Designing a minibinder against an ester cyclase

The starting design is a 63-residue helical minibinder with an arginine-rich tail, and it has no reliably predicted resting place on its target, an ester cyclase from Actinomycetes.

Starting design: SMTPEDQRLYDEFLAAMGRDDVDRAAELFAALLATGALRSQDVAGYFFFLIRVRRKRRRRRRR

Target: MGTEENKAIIRRFVEEIPNMGNLAAADELVAGVFTLHFPNMPPIEGAQAFNEIPTAIRTAFPDLVETIEELVAEGDRVVERFTLRGTHLGEFMGIPPTGKPVSWTAMAFYRLEDGRIAECWVEANFLGLALQTGAASAARGLLT

In silico complex, binder last:
């Protein structure tokens, strides 16, 4: 599979799942054996775990939009640099909705196999997101 | 850097998550976030803890 085809798969994934909430598209875009990695976490196995993260986020931010800032591909690997934007309209991390707009950034490193996403490593600014949801400015010292 | 009190609360936060004590973990998360003691990966870990516990609770309540 060429690098442009792999990028197209990632663009379709972003359009269908985070942007449209079409979790059924995962059956076509994600491998049956799928592994998701986050820092300091055991790997999360299975397509359902991958769908559950977007579902939880869309519950809190129903107008969520993911914007692809950059895609870089080499071989069977694609890196997405992206921004997520929405309005805090549902409960998130135990925080009641604040009605505030939020914006945070992330990067995802994808490995594709047979035209499907087989593995993903995610780095996301969840601390920045938590701070925007009305969590106190006390965390500012940690980030500066 | 983390104060000795912040370190104690952080260690308890990890322990509470390890035993699936959602109420205690939420209390400690709020306290640690307010003091500035959490890193971005700590917040991500807490997010995934809440997803895992919600999944377990939904399975037990299934009709």
């Amino acid at each position: 599979m060429g690098t442009e085809e792999n990028k197209a798969i990632i663009r379709r994934f972003v359009e269908e799942i985070p942007n449209m909430g079409n979790l059924a598209a995962a059956d076509e875009l994600v491998a049956g054996v799928f592994t998701l990695h986050f820092p300091n976490m055991p790997p999360i196995e299975g397509a359902q775990a991958f769908n559950e993260i977007p579902t939880a986020i869309r519950t809190a931010f129903p107008d969520l939009v993911e914007t692809i800032e950059e895609l870089v591909a080499e071989g069977d690997r694609v890196v997405e640099r992206f921004t997520l934007r929405g309005t805090h309209l549902g409960e998130f991390m135990g925080i009641p909705p604040t009605g505030k707009p939020v914006s945070w950034t992330a990067m995802a490193f994808y490995r594709l196999e047979d035209g499907r996403i087989a593995e993903c490593w995610v780095e996301a600014n969840f601390l920045g997101l938590a701070l925007q949801t009305g969590a106190a400015s006390a965390a500012r010292g940690l980030l500066t | 850097s983390m104060t000795p009190e912040d370190q104690r609360l952080y260690d308890e936060f990890l322990a509470a998550m390890g035993r699936d004590d959602v109420d205690r973990a939420a209390e400690l998360f709020a306290a640690l976030l307010a003091t500035g003691a959490l890193r971005s990966q700590d917040v991500a870990g807490y997010f995934f803890f809440l997803i895992r516990v919600r999944r377990k609770r939904r399975r037990r309540r299934r009709r």

However plausible they look, all structures and binding effects here are computed, and none is measured. Each trial mutates the reference, the best design so far, and its mutations carry forward only if the result becomes the new reference. Residues belong to the binder unless marked as the target's.

Trial 1. Problem: What happens when Arg39, in a loop, is changed to His?
Solution: The mutation is predicted to be neutral. The shorter, mostly uncharged histidine only grazes the target's Leu127, which seems too little to matter.

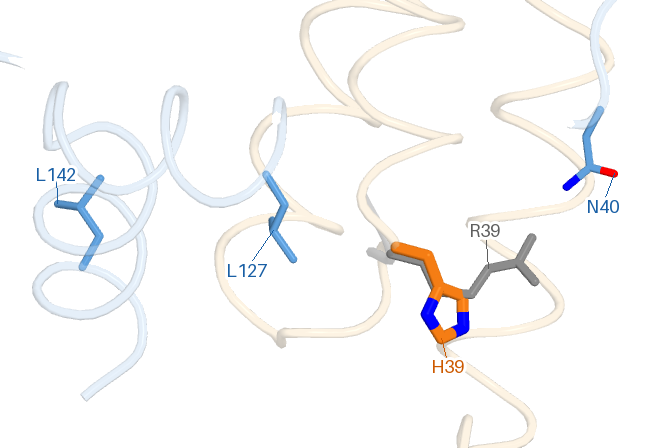
Arg39 to His near the target's Asn40, Leu127 and Leu142, with the old side chain gray, the new one orange and target residues blue. Each close-up shows one of several predicted models, with close polar atoms joined by dashes; a bond that most other predictions lack is treated as absent in the text.

Trial 2. Problem: How does the third helix take Ile51 to Trp with Arg54 to Phe?
Solution: Predicted binding is weaker. The pair adds two bulky rings and removes a positive charge, but with placement uncertain before and after, no contact explains the loss.

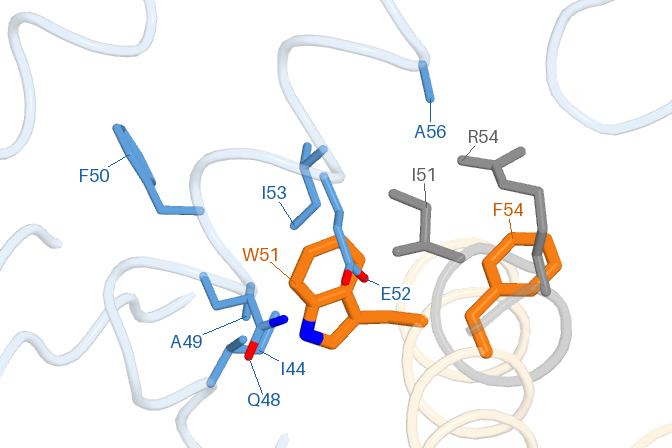
Ile51 to Trp and Arg54 to Phe, with target residues including Gln48, Glu52 and Ile53.

Trial 3. Problem: What does Gly45 to Leu do in the same helix?
Solution: Computed binding stays about level. Leucine generally suits a helix better than glycine does, yet the binder still finds no definite site.

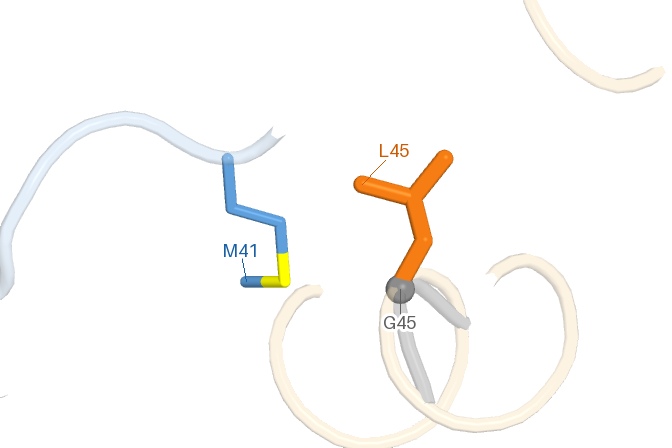
Gly45 to Leu beside the target's Met41.

Trial 4. Problem: What follows from Phe47 to Leu with Ile51 to Gln?
Solution: The pair is predicted to diminish binding. Losing nonpolar surface on neighbouring helical turns may be the cost, though neither design docks reliably enough to show it.

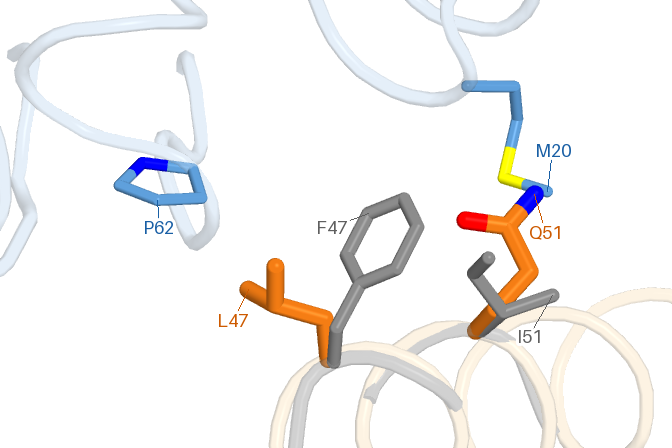
Phe47 to Leu and Ile51 to Gln near the target's Met20 and Pro62, with the old binder overlaid on the new pose.

Trial 5. Problem: How does the loop respond to Ala37 to Gly?
Solution: The predicted effect is neutral. Removing a methyl group allows the backbone more freedom, and the binder's position remains unresolved.

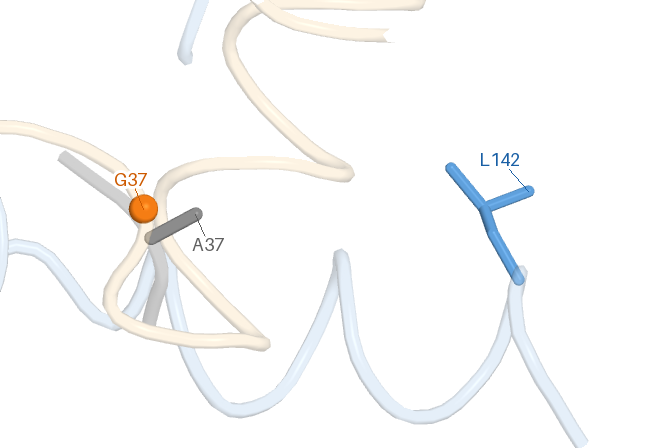
Ala37 to Gly near the target's Leu142.

Trial 6. Problem: What comes of Phe48 to Gln in the third helix?
Solution: Computed binding goes down. A polar amide replaces an aromatic ring, so this position may prefer a nonpolar group, but there are no dependable contacts to confirm that.

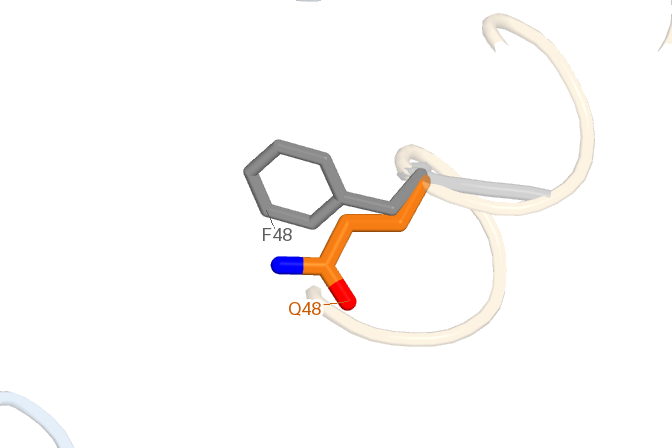
Phe48 to Gln, with the old binder overlaid on the new pose and no target residue close enough to draw.

Trial 7. Problem: What is the effect of Leu50 to Met, two residues along?
Solution: Predicted binding is essentially unchanged. The flexible, still nonpolar methionine rests against the target's Met93, a contact that brings no evident gain.

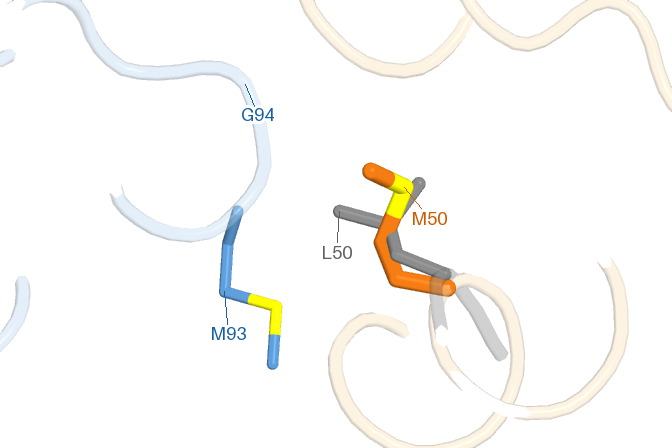
Leu50 to Met beside the target's Met93 and Gly94.

Trial 8. Problem: How does Phe29 to Lys, in the second helix, fare with Ala37 to Leu in the loop?
Solution: The combination is predicted to be deleterious. Trading a ring for a charge or enlarging the loop residue could be responsible, and the uncertain placement leaves the cause open.

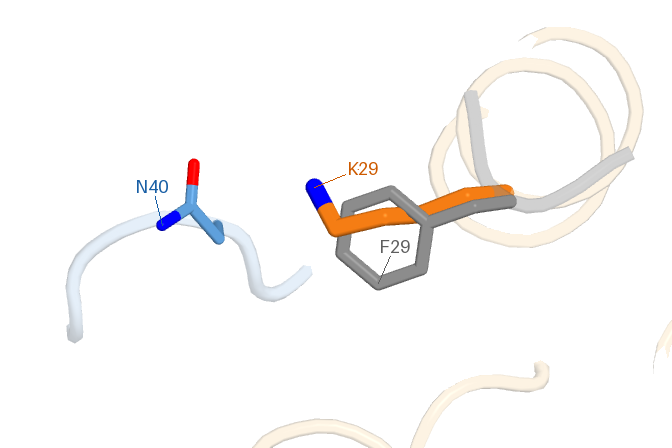
Phe29 to Lys near the target's Asn40, with the old binder overlaid on the new pose.

Trial 9. Problem: What does Tyr46 to Leu do in the third helix?
Solution: It is predicted to destabilize the complex. Leucine lacks tyrosine's ring and hydroxyl, either of which might matter, but neither model fixes a partner for this residue.

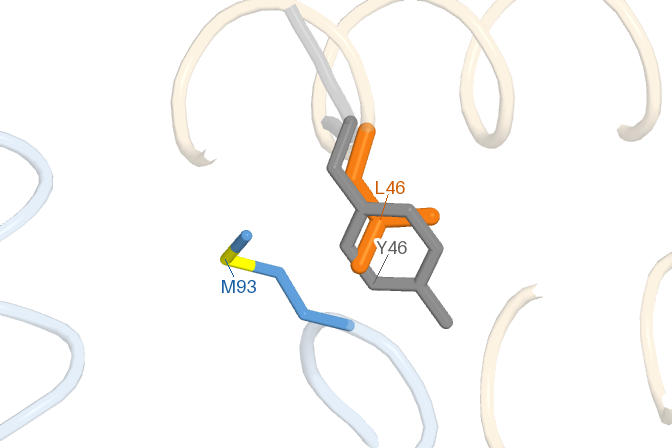
Tyr46 to Leu near the target's Met93.

Trial 10. Problem: What happens with Ile51 to Glu and Arg52 to Leu?
Solution: Predicted binding weakens, with no trustworthy contacts to say why. This is the third unfavorable pair to replace Ile51, which suggests that isoleucine suits the position without isolating its role.

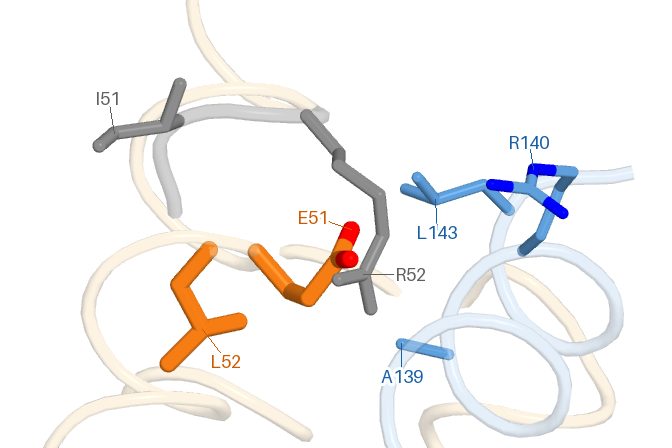
Ile51 to Glu and Arg52 to Leu near the target's Ala139, Arg140 and Leu143, with the old binder overlaid on the new pose.

Trial 11. Problem: What results from Phe48 to Leu with Leu50 to Val?
Solution: The pair is predicted to boost binding and becomes the reference. The binder now has a defined position, with Leu48 nestled among the target's Phe38, Met41, Ile44 and Ile53, and Val50 against the target's Met93. These smaller nonpolar side chains may fit the greasy surface better, though neither can be credited alone.

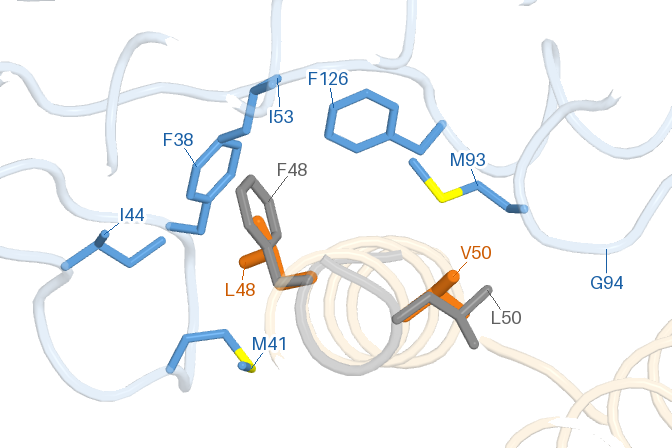
Phe48 to Leu and Leu50 to Val, with target residues including Phe38, Met41, Ile44, Ile53 and Met93.

Trial 12. Problem: How does Ser40 to Gly, at the start of the third helix, fare with Val50 to Ile?
Solution: Computed binding falls. Ser40 brushes the target's Leu127 and Val50 meets the target's Met93 in the reference, but the variant has no clear placement. Glycine may loosen the helix, or isoleucine may crowd the methionine.

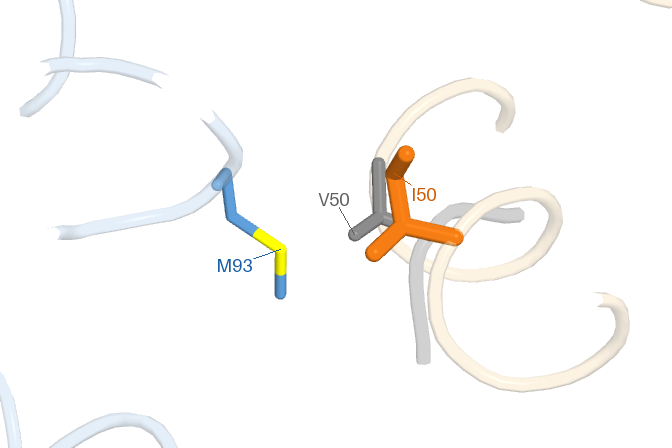
Val50 to Ile beside the target's Met93.

Trial 13. Problem: What do Tyr46 to Val and Arg55 to Met do in the third helix?
Solution: They are predicted to be strongly deleterious. In the reference, Tyr46 lies against the target's Met93 and hydrogen-bonds to its backbone, while Arg55 touches the target's Ala49 and forms a salt bridge with the target's Glu52. Neither replacement can make those polar links, which may be why the docking becomes uncertain.

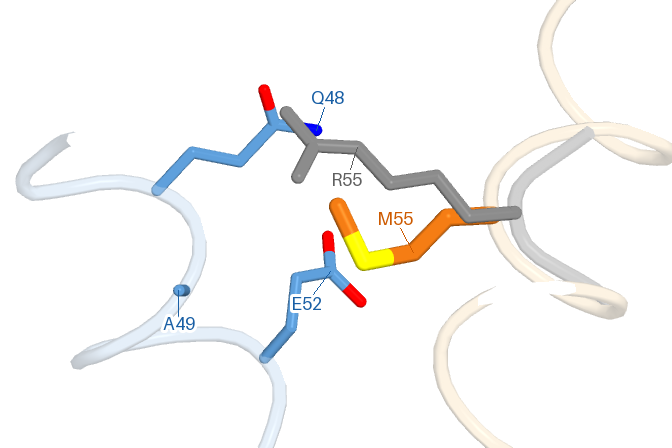
Arg55 to Met near the target's Gln48, Ala49 and Glu52.

Trial 14. Problem: What is the effect of Ser40 to Asn?
Solution: Predicted binding is much stronger, making this the new reference. Where serine only skims the target's Leu127, asparagine packs against it and hydrogen-bonds to the target's backbone at Ala124, Phe126 and Leu127. The longer amide, both donor and acceptor, probably anchors this end of the helix. Meanwhile Leu33 gains contact with the target's Ala135, and Ile51 loses contact with the target's Glu52.

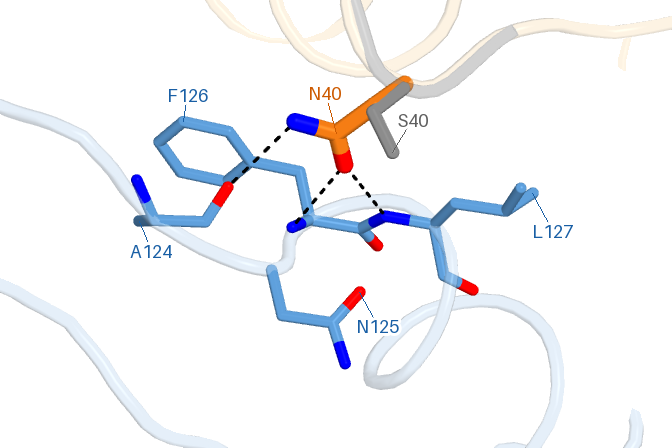
Ser40 to Asn beside the target's Ala124, Asn125, Phe126 and Leu127.

Trial 15. Problem: How does the loop take Leu38 to Ala?
Solution: Computed binding drops sharply. Both side chains scarcely reach the target's Leu127, but Leu33 loses the target's Ala135 and Gln41 loses its hydrogen bond to the target's Asn40. Leu38 may therefore work indirectly, holding the neighbouring helices in position.

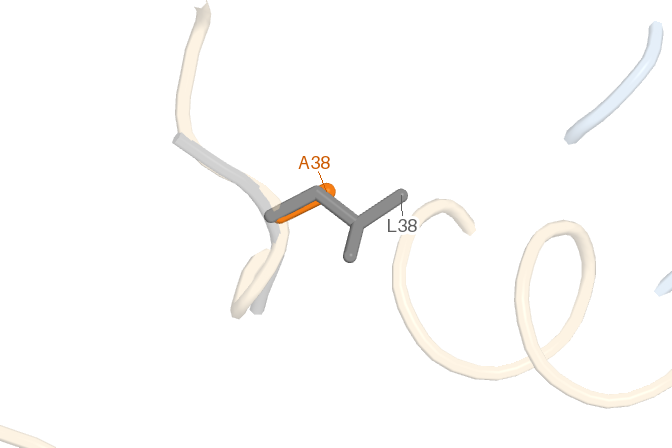
Leu38 to Ala, with no target residue close enough to draw.

Trial 16. Problem: What comes of Ala30 to Leu in the second helix?
Solution: The mutation is predicted to destabilize the complex greatly. Alanine sits against the target's Ala139, whereas the leucine variant has no dependable placement. The extra bulk may not fit the reference's present arrangement.

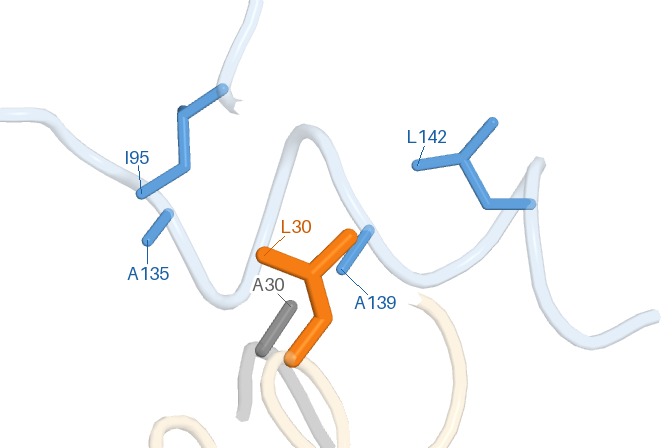
Ala30 to Leu near the target's Ile95, Ala135, Ala139 and Leu142, with the variant overlaid on the earlier pose.

Trial 17. Problem: What happens when Ala30 to Leu comes with Gln41 to Asp in the third helix?
Solution: The pair is predicted to be beneficial and becomes the reference. Residue 30 moves from the target's Ala139 to the target's Ile95 and Gly134, and Ala34 loses the target's Ala136. Asp41, like glutamine, hydrogen-bonds to the target's Asn40. Only Asp41 separates this trial from the previous one, so it appears to make Leu30 workable, perhaps by drawing the binder into a slightly different position. The contacts do not establish how.

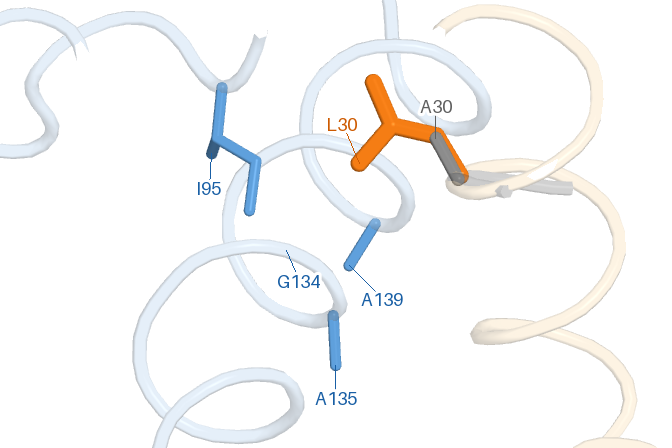
Ala30 to Leu near the target's Ile95, Gly134, Ala135 and Ala139.

Trial 18. Problem: What follows from Asp41 to Ala with Ile51 to Leu?
Solution: Computed binding goes down. Ala41 gives up the hydrogen bond and only grazes the target's Asn40. Leu51 keeps the target's Ile53 and Met93 but loses the target's Ala56, and Leu48 parts from the target's Ile53. The missing bond, the looser packing or both could be responsible.

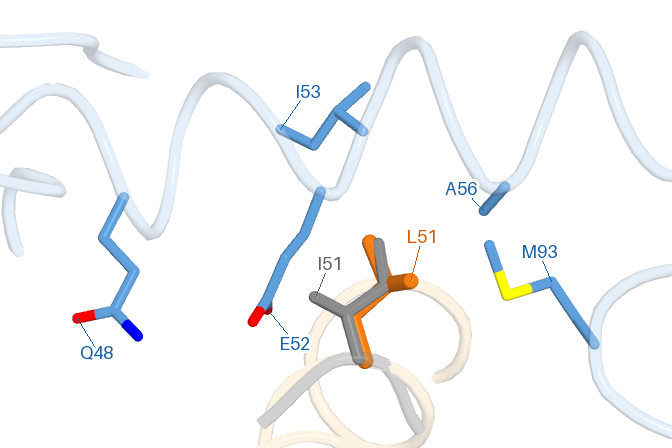
Ile51 to Leu, with target residues including Ile53, Ala56 and Met93.

Trial 19. Problem: What does Tyr46 to Leu do in the current reference?
Solution: Predicted binding is far weaker. Tyrosine both leans on the target's Met93 and hydrogen-bonds to its backbone, while the leucine variant has no settled position. All three trials replacing Tyr46 lose ground, consistent with a need for its ring and hydroxyl.

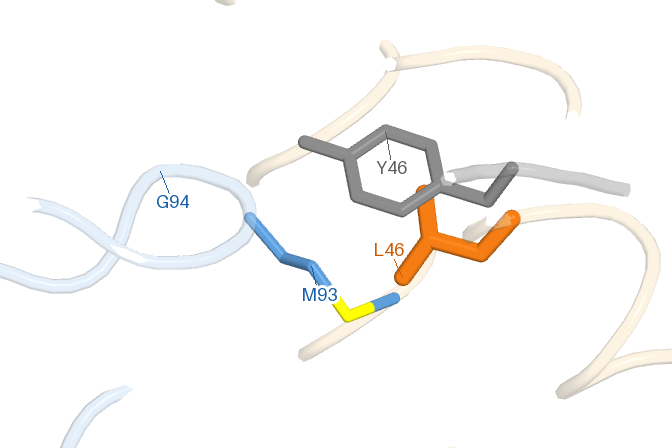
Tyr46 to Leu beside the target's Met93 and Gly94.

The best design is that of trial 17, which carries Ala30 to Leu, Ser40 to Asn, Gln41 to Asp, Phe48 to Leu and Leu50 to Val. Its interface is modelled with confidence, and its predicted binding is much stronger than the starting design's.

Final design: SMTPEDQRLYDEFLAAMGRDDVDRAAELFLALLATGALRNDDVAGYFLFVIRVRRKRRRRRRR

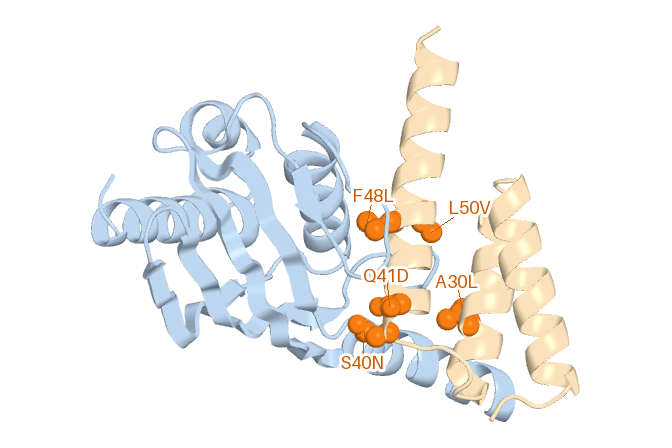
The final complex, with the target pale blue, the binder pale orange and side chains that differ from the start shown as orange spheres.

For this target, the predictions favor a nonpolar helical face held by precise polar links. Leu48 covers the target's Phe38, Met41, Ile44 and Ile53, while Phe47, Val50 and Ile51 gather around the target's Met93. Val43 and Ala44 meet the target's Phe126, and Leu30 and Leu33 add packing near the target's Gly134.

The clearest polar preferences are an amide at position 40 for the target's backbone at Ala124, Phe126 and Leu127, and tyrosine at 46 for the backbone of the target's Met93. Asp41 bonds to the target's Asn40. Arg54 pairs with the target's Glu91, and Arg55 and Arg58 with the target's Glu52, though no trial isolates these salt bridges.

The predictions argue against replacing Tyr46 with an aliphatic residue, trimming Leu38 to alanine, putting glutamine at 48 or introducing Leu30 without Asp41. Less firmly, since the evidence comes from paired mutations, they also favor keeping Ile51 and Arg55.